Target, 50S ribosomal protein L30 from Candidatus Woesearchaeota (possibly a single domain of it): MAKKKEISEELKLLKEKVKDGKAILGTERVLKQLRLGNLDRIFLASNCPSEVKKDLTINAGLVGATLIDLELSNEELGVLCKKNFFITVLGIVKE

Starting antibody Fv: VH: EVQLEESGGGLVTPGGSLRLSCAASGYDLYDARLSWVRQTPEKRLEWVAFILEVLDLISYPDTVKGRFTISRDDAKNTLYLQMSSLQSEDTAMYYCTRTRSYRKYYWGRGTTLTVSS VL: QAVVTQESALTTSPGETVTLTCRSSTGDGPAARRMNWVQEKPDHLFTGLIGAMAKRLAGVPVRFSGSLIGGKAALTITGAQTEDEAIYFCALNPLSYWVFGGGTKLTVL

Computed backbone of the complex, before any changes:
């Protein structure tokens, strides 16, 4: 119940921010903006490489950004964002 | 841990209707890849319904389209398969499945549907 | 409509290496990358073995491996064991649907 609501809320937020043009797509772009402290939260596809996840976890911790592990694969995350390419990492810009 | 338990199978005459249930535990259905798969008496596996709600994806093969409807009830954490216009070819063991990309597949123990006059 | 084709039966012995193959009628490289392998043992026990991109799924013994060879998917069991006697299904799984092969009955004598 509580876990179900939390994940649904995060995914609904993700969809809204992508629609509003407030999402950063791609590992290198997200890492860059994350290090600058410009991201509120980041989302990782379920098949994100472990080394990439490790690096992002460390950097998110340093700047206080929330890290969300998704069940969705990088292909499915691409579909969610209405892109014709795979998305492994996505970040949400601070307001 | 994810567990899937099917129920609702039984004996139905041709043209009848039946709803199968799949109790899912432990996870939010919104982002779960959920399917109904059946195994015929000839041991052939056939996919019959798919849902991934977060992507607005619901799909069916042509053999059951219009007759079968997959749905879910978030409050009960349950997946359904509503079947109508049943024919002998629909006789099978029906399984509820959930796949985790690149991690683990979850497969129920199945529930039997027999369509016989 | 895609058709997924597998050997109907294969026989091996304990300790031997055996390879099962799987071909999609629509496909070469891209289709082979979306092939999955599922094991069925008695009493309708289904277990996923290999997922997309020939990735071994969690908890699956290392003797099971997947490979992609020129539009074909292959499942190799290195050092087959008697408990590996089962029916092995290959399945094409694009984003939102499944196409199953007819299954390969593996006998381990």
């Amino acid at each position: 119940m509580a876990k179900k609501k939390e994940i649904s809320e995060e995914l609904k937020l993700l969809k809204e921010k992508v629609k509003d043009g407030k999402a950063i797509l791609g590992t290198e772009r997200v890492l860059k903006q994350l290090r600058l402290g410009n991201l509120d939260r980041i989302f990782l596809a379920s098949n994100c490489p472990s080394e990439v996840k490790k690096d992002l976890t460390i950097n998110a911790g340093l700047v206080g950004a929330t890290l969300i592990d998704l069940e969705l694969s990088n292909e499915e995350l691409g579909v969610l964002c209405k892109k014709n390419f795979f998305i492994t990492v996505l970040g949400i810009v601070k307001e | 841990e994810v567990q899937l338990e099917e129920s609702g199978g039984g004996l139905v005459t041709p043209g009848g209707s039946l709803r199968l249930s799949c109790a899912a535990s432990g996870y939010d259905l919104y982002d779960a890849r959920l399917s109904w798969v059946r195994q015929t008496p000839e041991k052939r596996l056939e996919w019959v319904a798919f849902i991934l709600e977060v992507l607005d994806l619901i799909s069916y093969p042509d053999t059951v389209k219009g007759r079968f409807t997959i749905s879910r009830d978030d409050a009960k954490n349950t997946l359904y398969l509503q079947m109508s216009s049943l024919q002998s070819e629909d006789t099978a063991m029906y399984y509820c499945t959930r796949t985790r990309s690149y991690r683990k597949y979850y497969w129920g123990r199945g529930t039997t549907l027999t369509v016989s006059s | 409509q895609a058709v997924v084709t597998q050997e109907s039966a294969l026989t091996t012995s304990p300790g031997e290496t055996v390879t099962l193959t799987c071909r999609s009628s629509t496909g070469d490289g891209p289709a082979a990358r979306r092939m999955n392998w599922v094991q069925e043992k008695p009493d309708h026990l289904f277990t996923g073995l290999i997922g997309a991109m020939a990735k071994r799924l969690a908890g699956v013994p290392v003797r099971f491996s997947g490979s992609l060879i020129g539009g074909k998917a292959a499942l190799t069991i290195t050092g087959a064991q008697t408990e590996d006697e089962a029916i092995y299904f290959c399945a094409l799984n694009p984003l939102s649907y499944w196409v199953f092969g007819g299954g390969t009955k593996l006998t381990v004598l």

The site comprised a helical stretch of the target from Ile7 to Lys15, another from Glu75 to Leu80, and loop residues Ser46, Asn47 and Glu71 to Ser73. Heavy Tyr30, Val54 and Leu55 covered its leucine-rich portion, while arginines from both antibody chains faced the acidic Glu71, Glu75 and Glu76. Antibody residues are marked heavy or light, unmarked residues belong to the target, and numbering is sequential along each chain.

All structures and binding outcomes here were computed, not measured. Each round was built on and compared with the baseline, the best design up to that point.

## Round 1

Light G29E and light R34K together gave a predicted gain. Light Arg34 had formed a salt bridge with Glu75, which the shorter lysine only grazed, and light position 29 had no stable contact before or after. These contacts did not explain the gain. Both mutations entered the baseline.

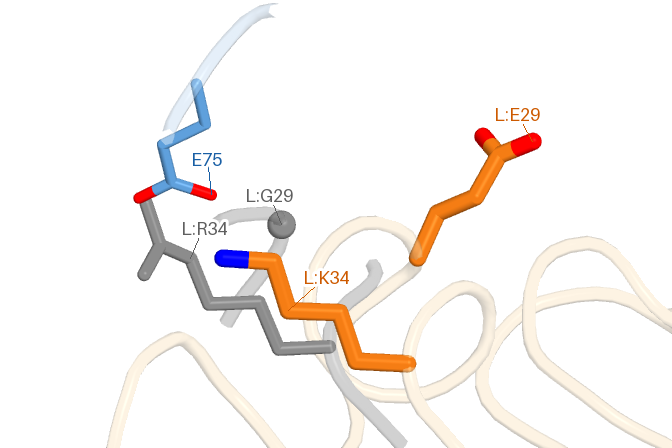
Light R34K and G29E are shown with target Glu75, the old side chains in gray, the new in orange and the target in blue. These views use one predicted model apiece and draw its polar contacts as dashes; a bond that most other predictions lack is treated as absent in the text.

## Round 2

Heavy R33W, heavy T99E and light L95I were predicted to be severely damaging. Heavy Arg33 had bridged to Glu76 and hydrogen-bonded to the Glu71 backbone, light Leu95 had rested against Glu76, and heavy Thr99 had no regular partner. The variant could not be placed reliably. Losing a positive charge beside acidic residues was one plausible cause.

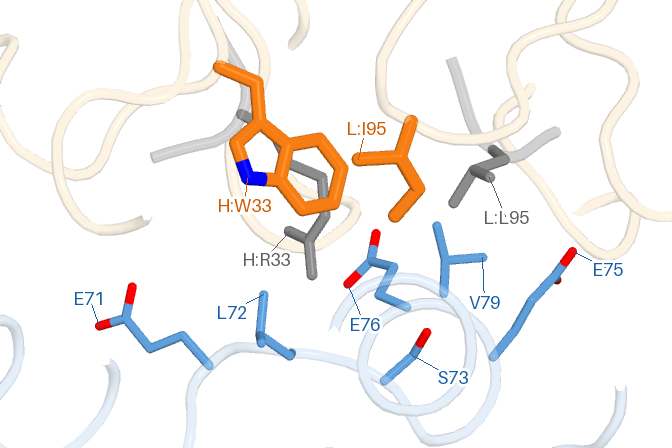
Heavy R33W and light L95I are shown with target Glu71, Glu75, Glu76 and Val79.

## Round 3

A large predicted loss followed heavy R33E and heavy D56L, and no dependable pose emerged. Glutamate reversed the charge that had paired with Glu76, probably turning attraction into repulsion. Heavy Asp56 had only brushed Lys15, although a share for its replacement could not be excluded.

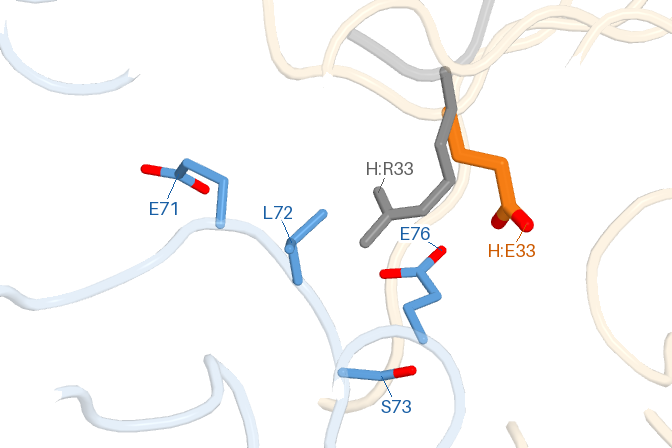
Heavy R33E is shown with target Glu71, Leu72, Ser73 and Glu76.

## Round 4

Combining heavy L55I, R100Y and R103H produced a steep predicted loss. Heavy Leu55 had nestled against Glu76, Val79 and Leu80, heavy Arg100 had formed a salt bridge with Glu71, and heavy Arg103 had skimmed Ser46 and Leu70. With no trustworthy model of the complex, the altered branching at heavy position 55 and the lost charges both remained suspects.

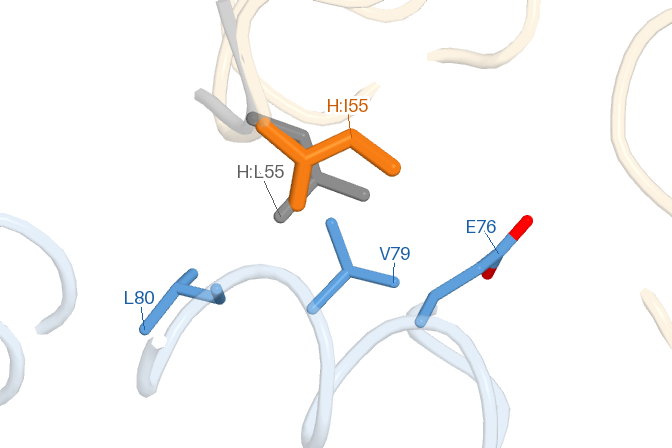
Heavy L55I is shown with target Glu76, Val79 and Leu80.

## Round 5

Heavy V54F with heavy R103L was predicted to be highly damaging. Heavy Val54 had lain against Leu11 and Leu72, its backbone hydrogen-bonded to Lys15. A phenyl ring may have been too large there, while the other mutation removed a positive charge from CDR-H3. The pose was too uncertain to test either idea.

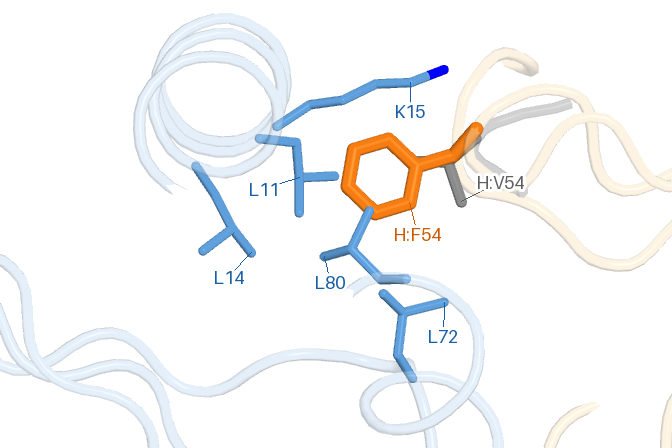
Heavy V54F is shown with target Leu11, Leu14, Lys15, Leu72 and Leu80.

## Round 6

Histidines introduced by heavy Y30H and R100H brought a large predicted loss, leaving the binding mode unresolved. Heavy Tyr30 had spread across Ser8, Leu11 and Lys12, a surface that a smaller ring might cover less well. At heavy position 100, a mostly neutral histidine was unlikely to reproduce arginine's salt bridge with Glu71.

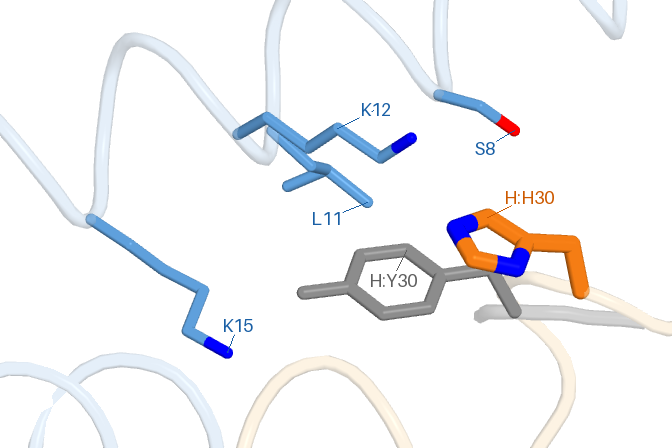
Heavy Y30H is shown with target Ser8, Leu11, Lys12 and Lys15.

## Round 7

Heavy L52M, heavy Y102E and light D28S were predicted to be advantageous and were carried forward. Heavy Met52 retained leucine's contact with Glu76 but not with Leu72, heavy Glu102 gave up tyrosine's packing on Asn47, and light position 28 stayed off the target.

Heavy Tyr27 reached Lys4, but heavy Val54 left Leu72, and heavy Arg33 lost its Glu71 hydrogen bond and Glu76 packing while keeping its salt bridge. Nothing in these exchanges clearly accounted for the gain.

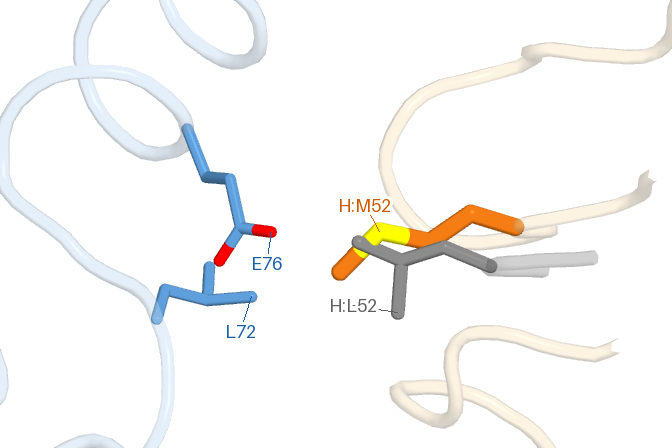
Heavy L52M is shown with target Leu72 and Glu76.

## Round 8

For heavy Y30N with heavy R103K, the result was a major predicted loss. Asparagine kept none of tyrosine's hold on Ser8, Leu11 and Lys12, and lysine did not maintain the Glu71 salt bridge that heavy Arg103 made in this baseline. Heavy Asp28, Asp31 and Val54 also lost their links to Ser8, Leu11 and Lys15, respectively, suggesting that the tyrosine had helped seat the antibody along this helix.

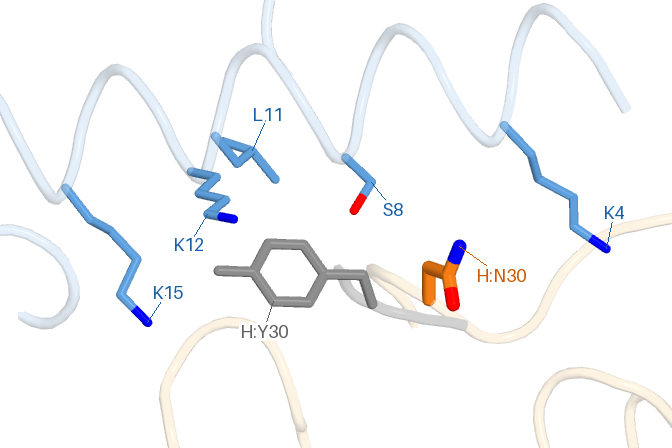
Heavy Y30N is shown with target Lys4, Ser8, Leu11, Lys12 and Lys15.

## Round 9

The reversion heavy M52L, paired with light P30E, was predicted to be damaging. Leucine only just reached Glu76, where methionine had packed, and heavy Val54 regained Leu72 as heavy Tyr27 left Lys4. Flexible methionine may have fitted better, but light P30E could have altered its loop despite making no stable target contact.

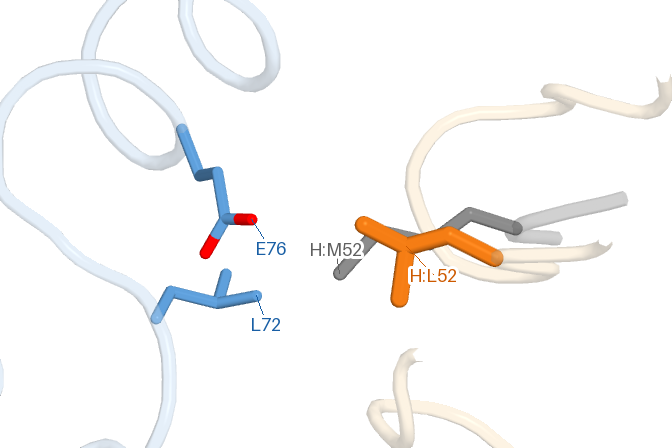
Heavy M52L is shown with target Leu72 and Glu76.

## Round 10

On its own, heavy S101G yielded a predicted gain and joined the baseline. Serine had no consistent contact at this stage, whereas glycine just reached Glu71. Light Leu95 settled against Glu76, although heavy Tyr27 and Asp28 lost their packing on Lys4, and the latter approached the like-charged Glu6. Removing the side chain may have let the CDR-H3 backbone lie more comfortably beside Glu71.

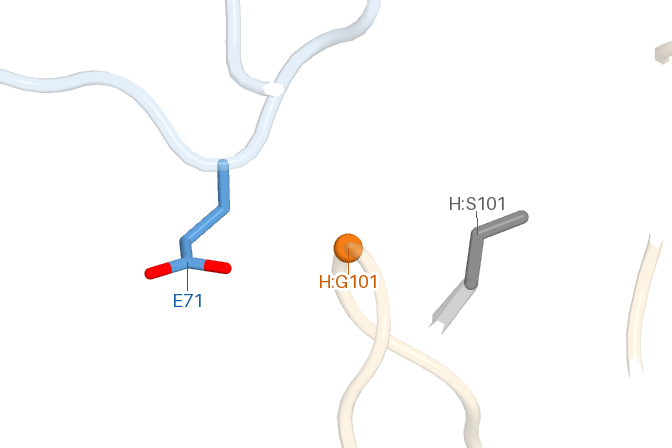
Heavy S101G is shown with target Glu71, the old binder superimposed on the new pose.

## Round 11

Heavy Y30W and heavy L55Y led to a large predicted loss, with no reliable placement on the target. Both enlarged established contact residues, heavy Tyr30 on the Leu11 helix and heavy Leu55 against Glu76, Val79 and Leu80. Either larger side chain might have disturbed a close fit.

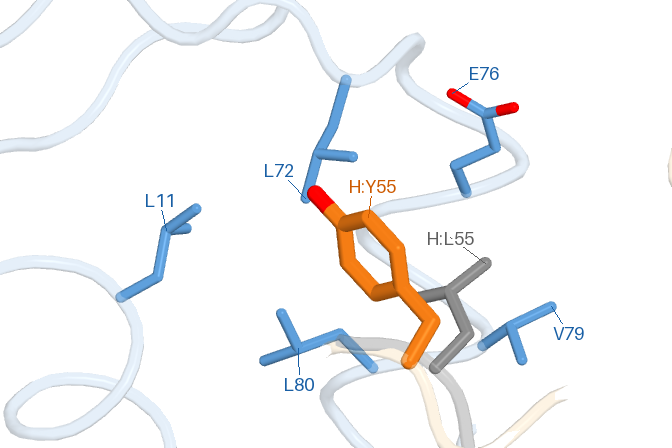
Heavy L55Y is shown near target Glu76, Val79 and Leu80, with the variant laid onto the earlier design's pose.

## Round 12

Together, heavy L55P, heavy R103Y and light K34R were predicted to be strongly damaging. The baseline had salt bridges from heavy Arg103 to Glu71 and light Lys34 to Glu75, but the variant's pose was indeterminate. Proline offered less reach toward Val79 and Leu80 and constrained the backbone, while tyrosine removed a charge. Light Arg34 had bridged to Glu75 at the start, making it a less obvious cause.

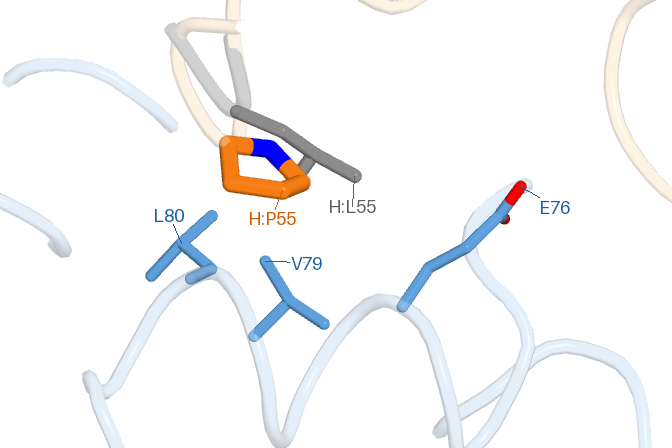
Heavy L55P is shown near target Glu76, Val79 and Leu80, with the variant overlaid on the earlier design's pose.

## Round 13

The single mutation light L95H caused a large predicted loss. Leucine had packed against Glu76, but histidine scarcely met it, and light Lys34 lost its salt bridge with Glu75. Leucine's nonpolar shape may have helped position the light chain against this helix.

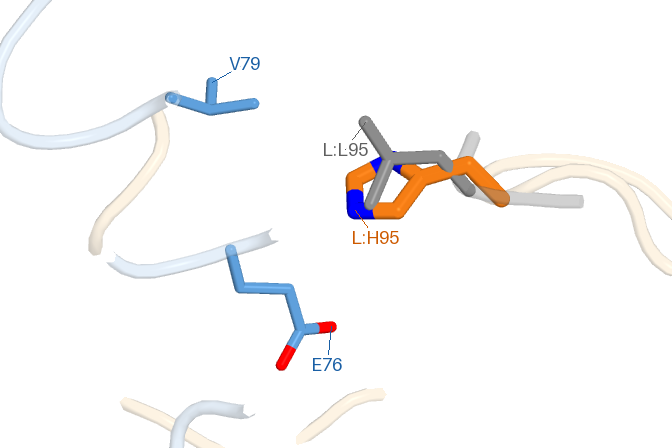
Light L95H is shown with target Glu76 and Val79.

## Round 14

Heavy R33H with light L95F registered a sharp predicted loss. Histidine forfeited arginine's salt bridge with Glu76, and the bridge from light Lys34 to Glu75 also disappeared. Light Phe95 added Val79 to leucine's Glu76 contact, heavy Arg100 and Arg103 made new contacts with Glu71, and heavy Asp28 moved away from Glu6. The lost charge pairs apparently mattered more.

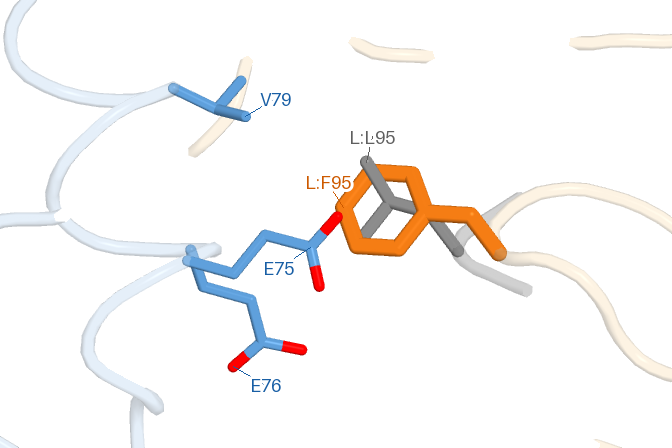
Light L95F is shown with target Glu75, Glu76 and Val79.

## Round 15

Heavy L55M and light L95I were predicted to be very damaging. Methionine preserved leucine's contacts with Glu76, Val79 and Leu80, and isoleucine extended from Glu76 to Glu75 and Val79. Heavy Met52 lost Glu76, while heavy Tyr27 regained Lys4 and heavy Asp28 left Glu6. The contacts offered little explanation for so large a loss.

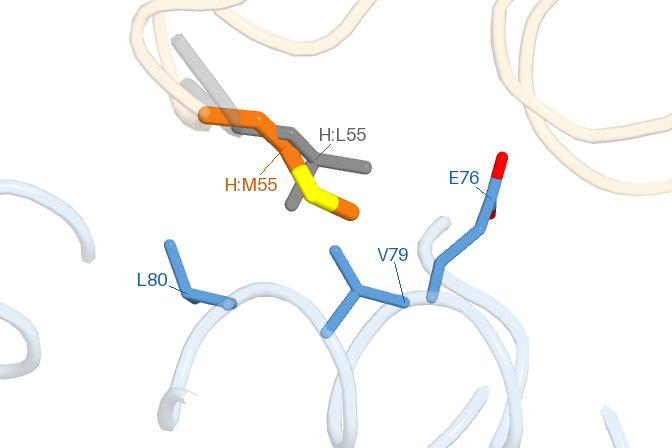
Heavy L55M is shown with target Glu76, Val79 and Leu80.

## Round 16

A predicted gain accompanied heavy T99I and light W98M, and both were kept. Neither position engaged the target steadily before or after, and light Leu95 lost its packing on Glu76. The benefit was presumably indirect, perhaps through loop shape.

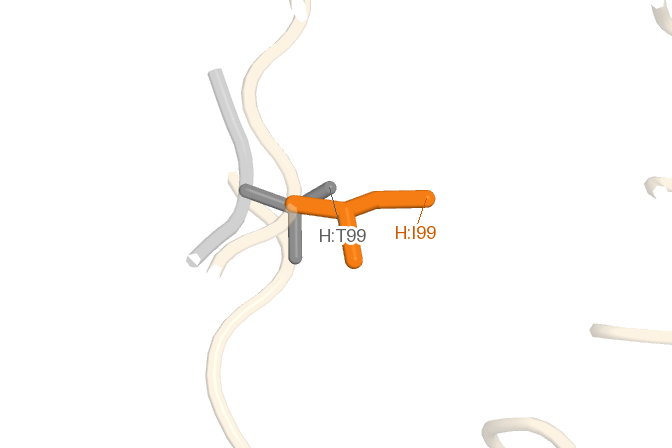
Heavy T99I is shown with no target residue close enough to be drawn.

## The resulting design

Round 16 gave the best design, with a large predicted gain over the start and a confidently modelled interface. It carried heavy L52M, T99I, S101G and Y102E, and light D28S, G29E, R34K and W98M.

Final sequence: VH: EVQLEESGGGLVTPGGSLRLSCAASGYDLYDARLSWVRQTPEKRLEWVAFIMEVLDLISYPDTVKGRFTISRDDAKNTLYLQMSSLQSEDTAMYYCTRIRGERKYYWGRGTTLTVSS VL: QAVVTQESALTTSPGETVTLTCRSSTGSEPAARKMNWVQEKPDHLFTGLIGAMAKRLAGVPVRFSGSLIGGKAALTITGAQTEDEAIYFCALNPLSYMVFGGGTKLTVL

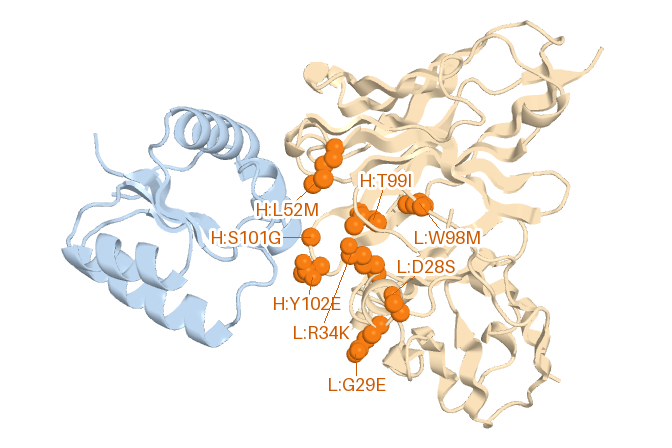
The whole final complex is shown with the target in pale blue, the binder in pale orange and side chains that differ from the start as orange spheres.

## What the target wanted

The predictions favored closely fitted packing on both helices: heavy Tyr30 across Ser8, Leu11 and Lys12, heavy Asp31 and the compact heavy Val54 on Leu11, heavy Leu55 against Glu76, Val79 and Leu80, heavy Met52 on Glu76, and light Leu95 on Val79.

They also favored complementary charges, with heavy Arg33 at Glu76, light Lys34 at Glu75 and heavy Asp56 at Lys15. In the final CDR-H3, heavy Arg100 lay against Glu71, heavy Gly101 formed a backbone-to-backbone hydrogen bond with it, and heavy Glu102 hydrogen-bonded to Ser46.

The changes to avoid, by these predictions, were removing the arginines at heavy positions 33, 100 and 103, and reshaping heavy Tyr30, Val54 or Leu55 or light Leu95, even conservatively. Most of that evidence came from combined mutations, since only the gain from heavy S101G and the loss from light L95H were isolated. Extra contacts alone did not secure a predicted gain, so the favored course was to preserve the packing residues and charge pairs while varying the loop positions around them.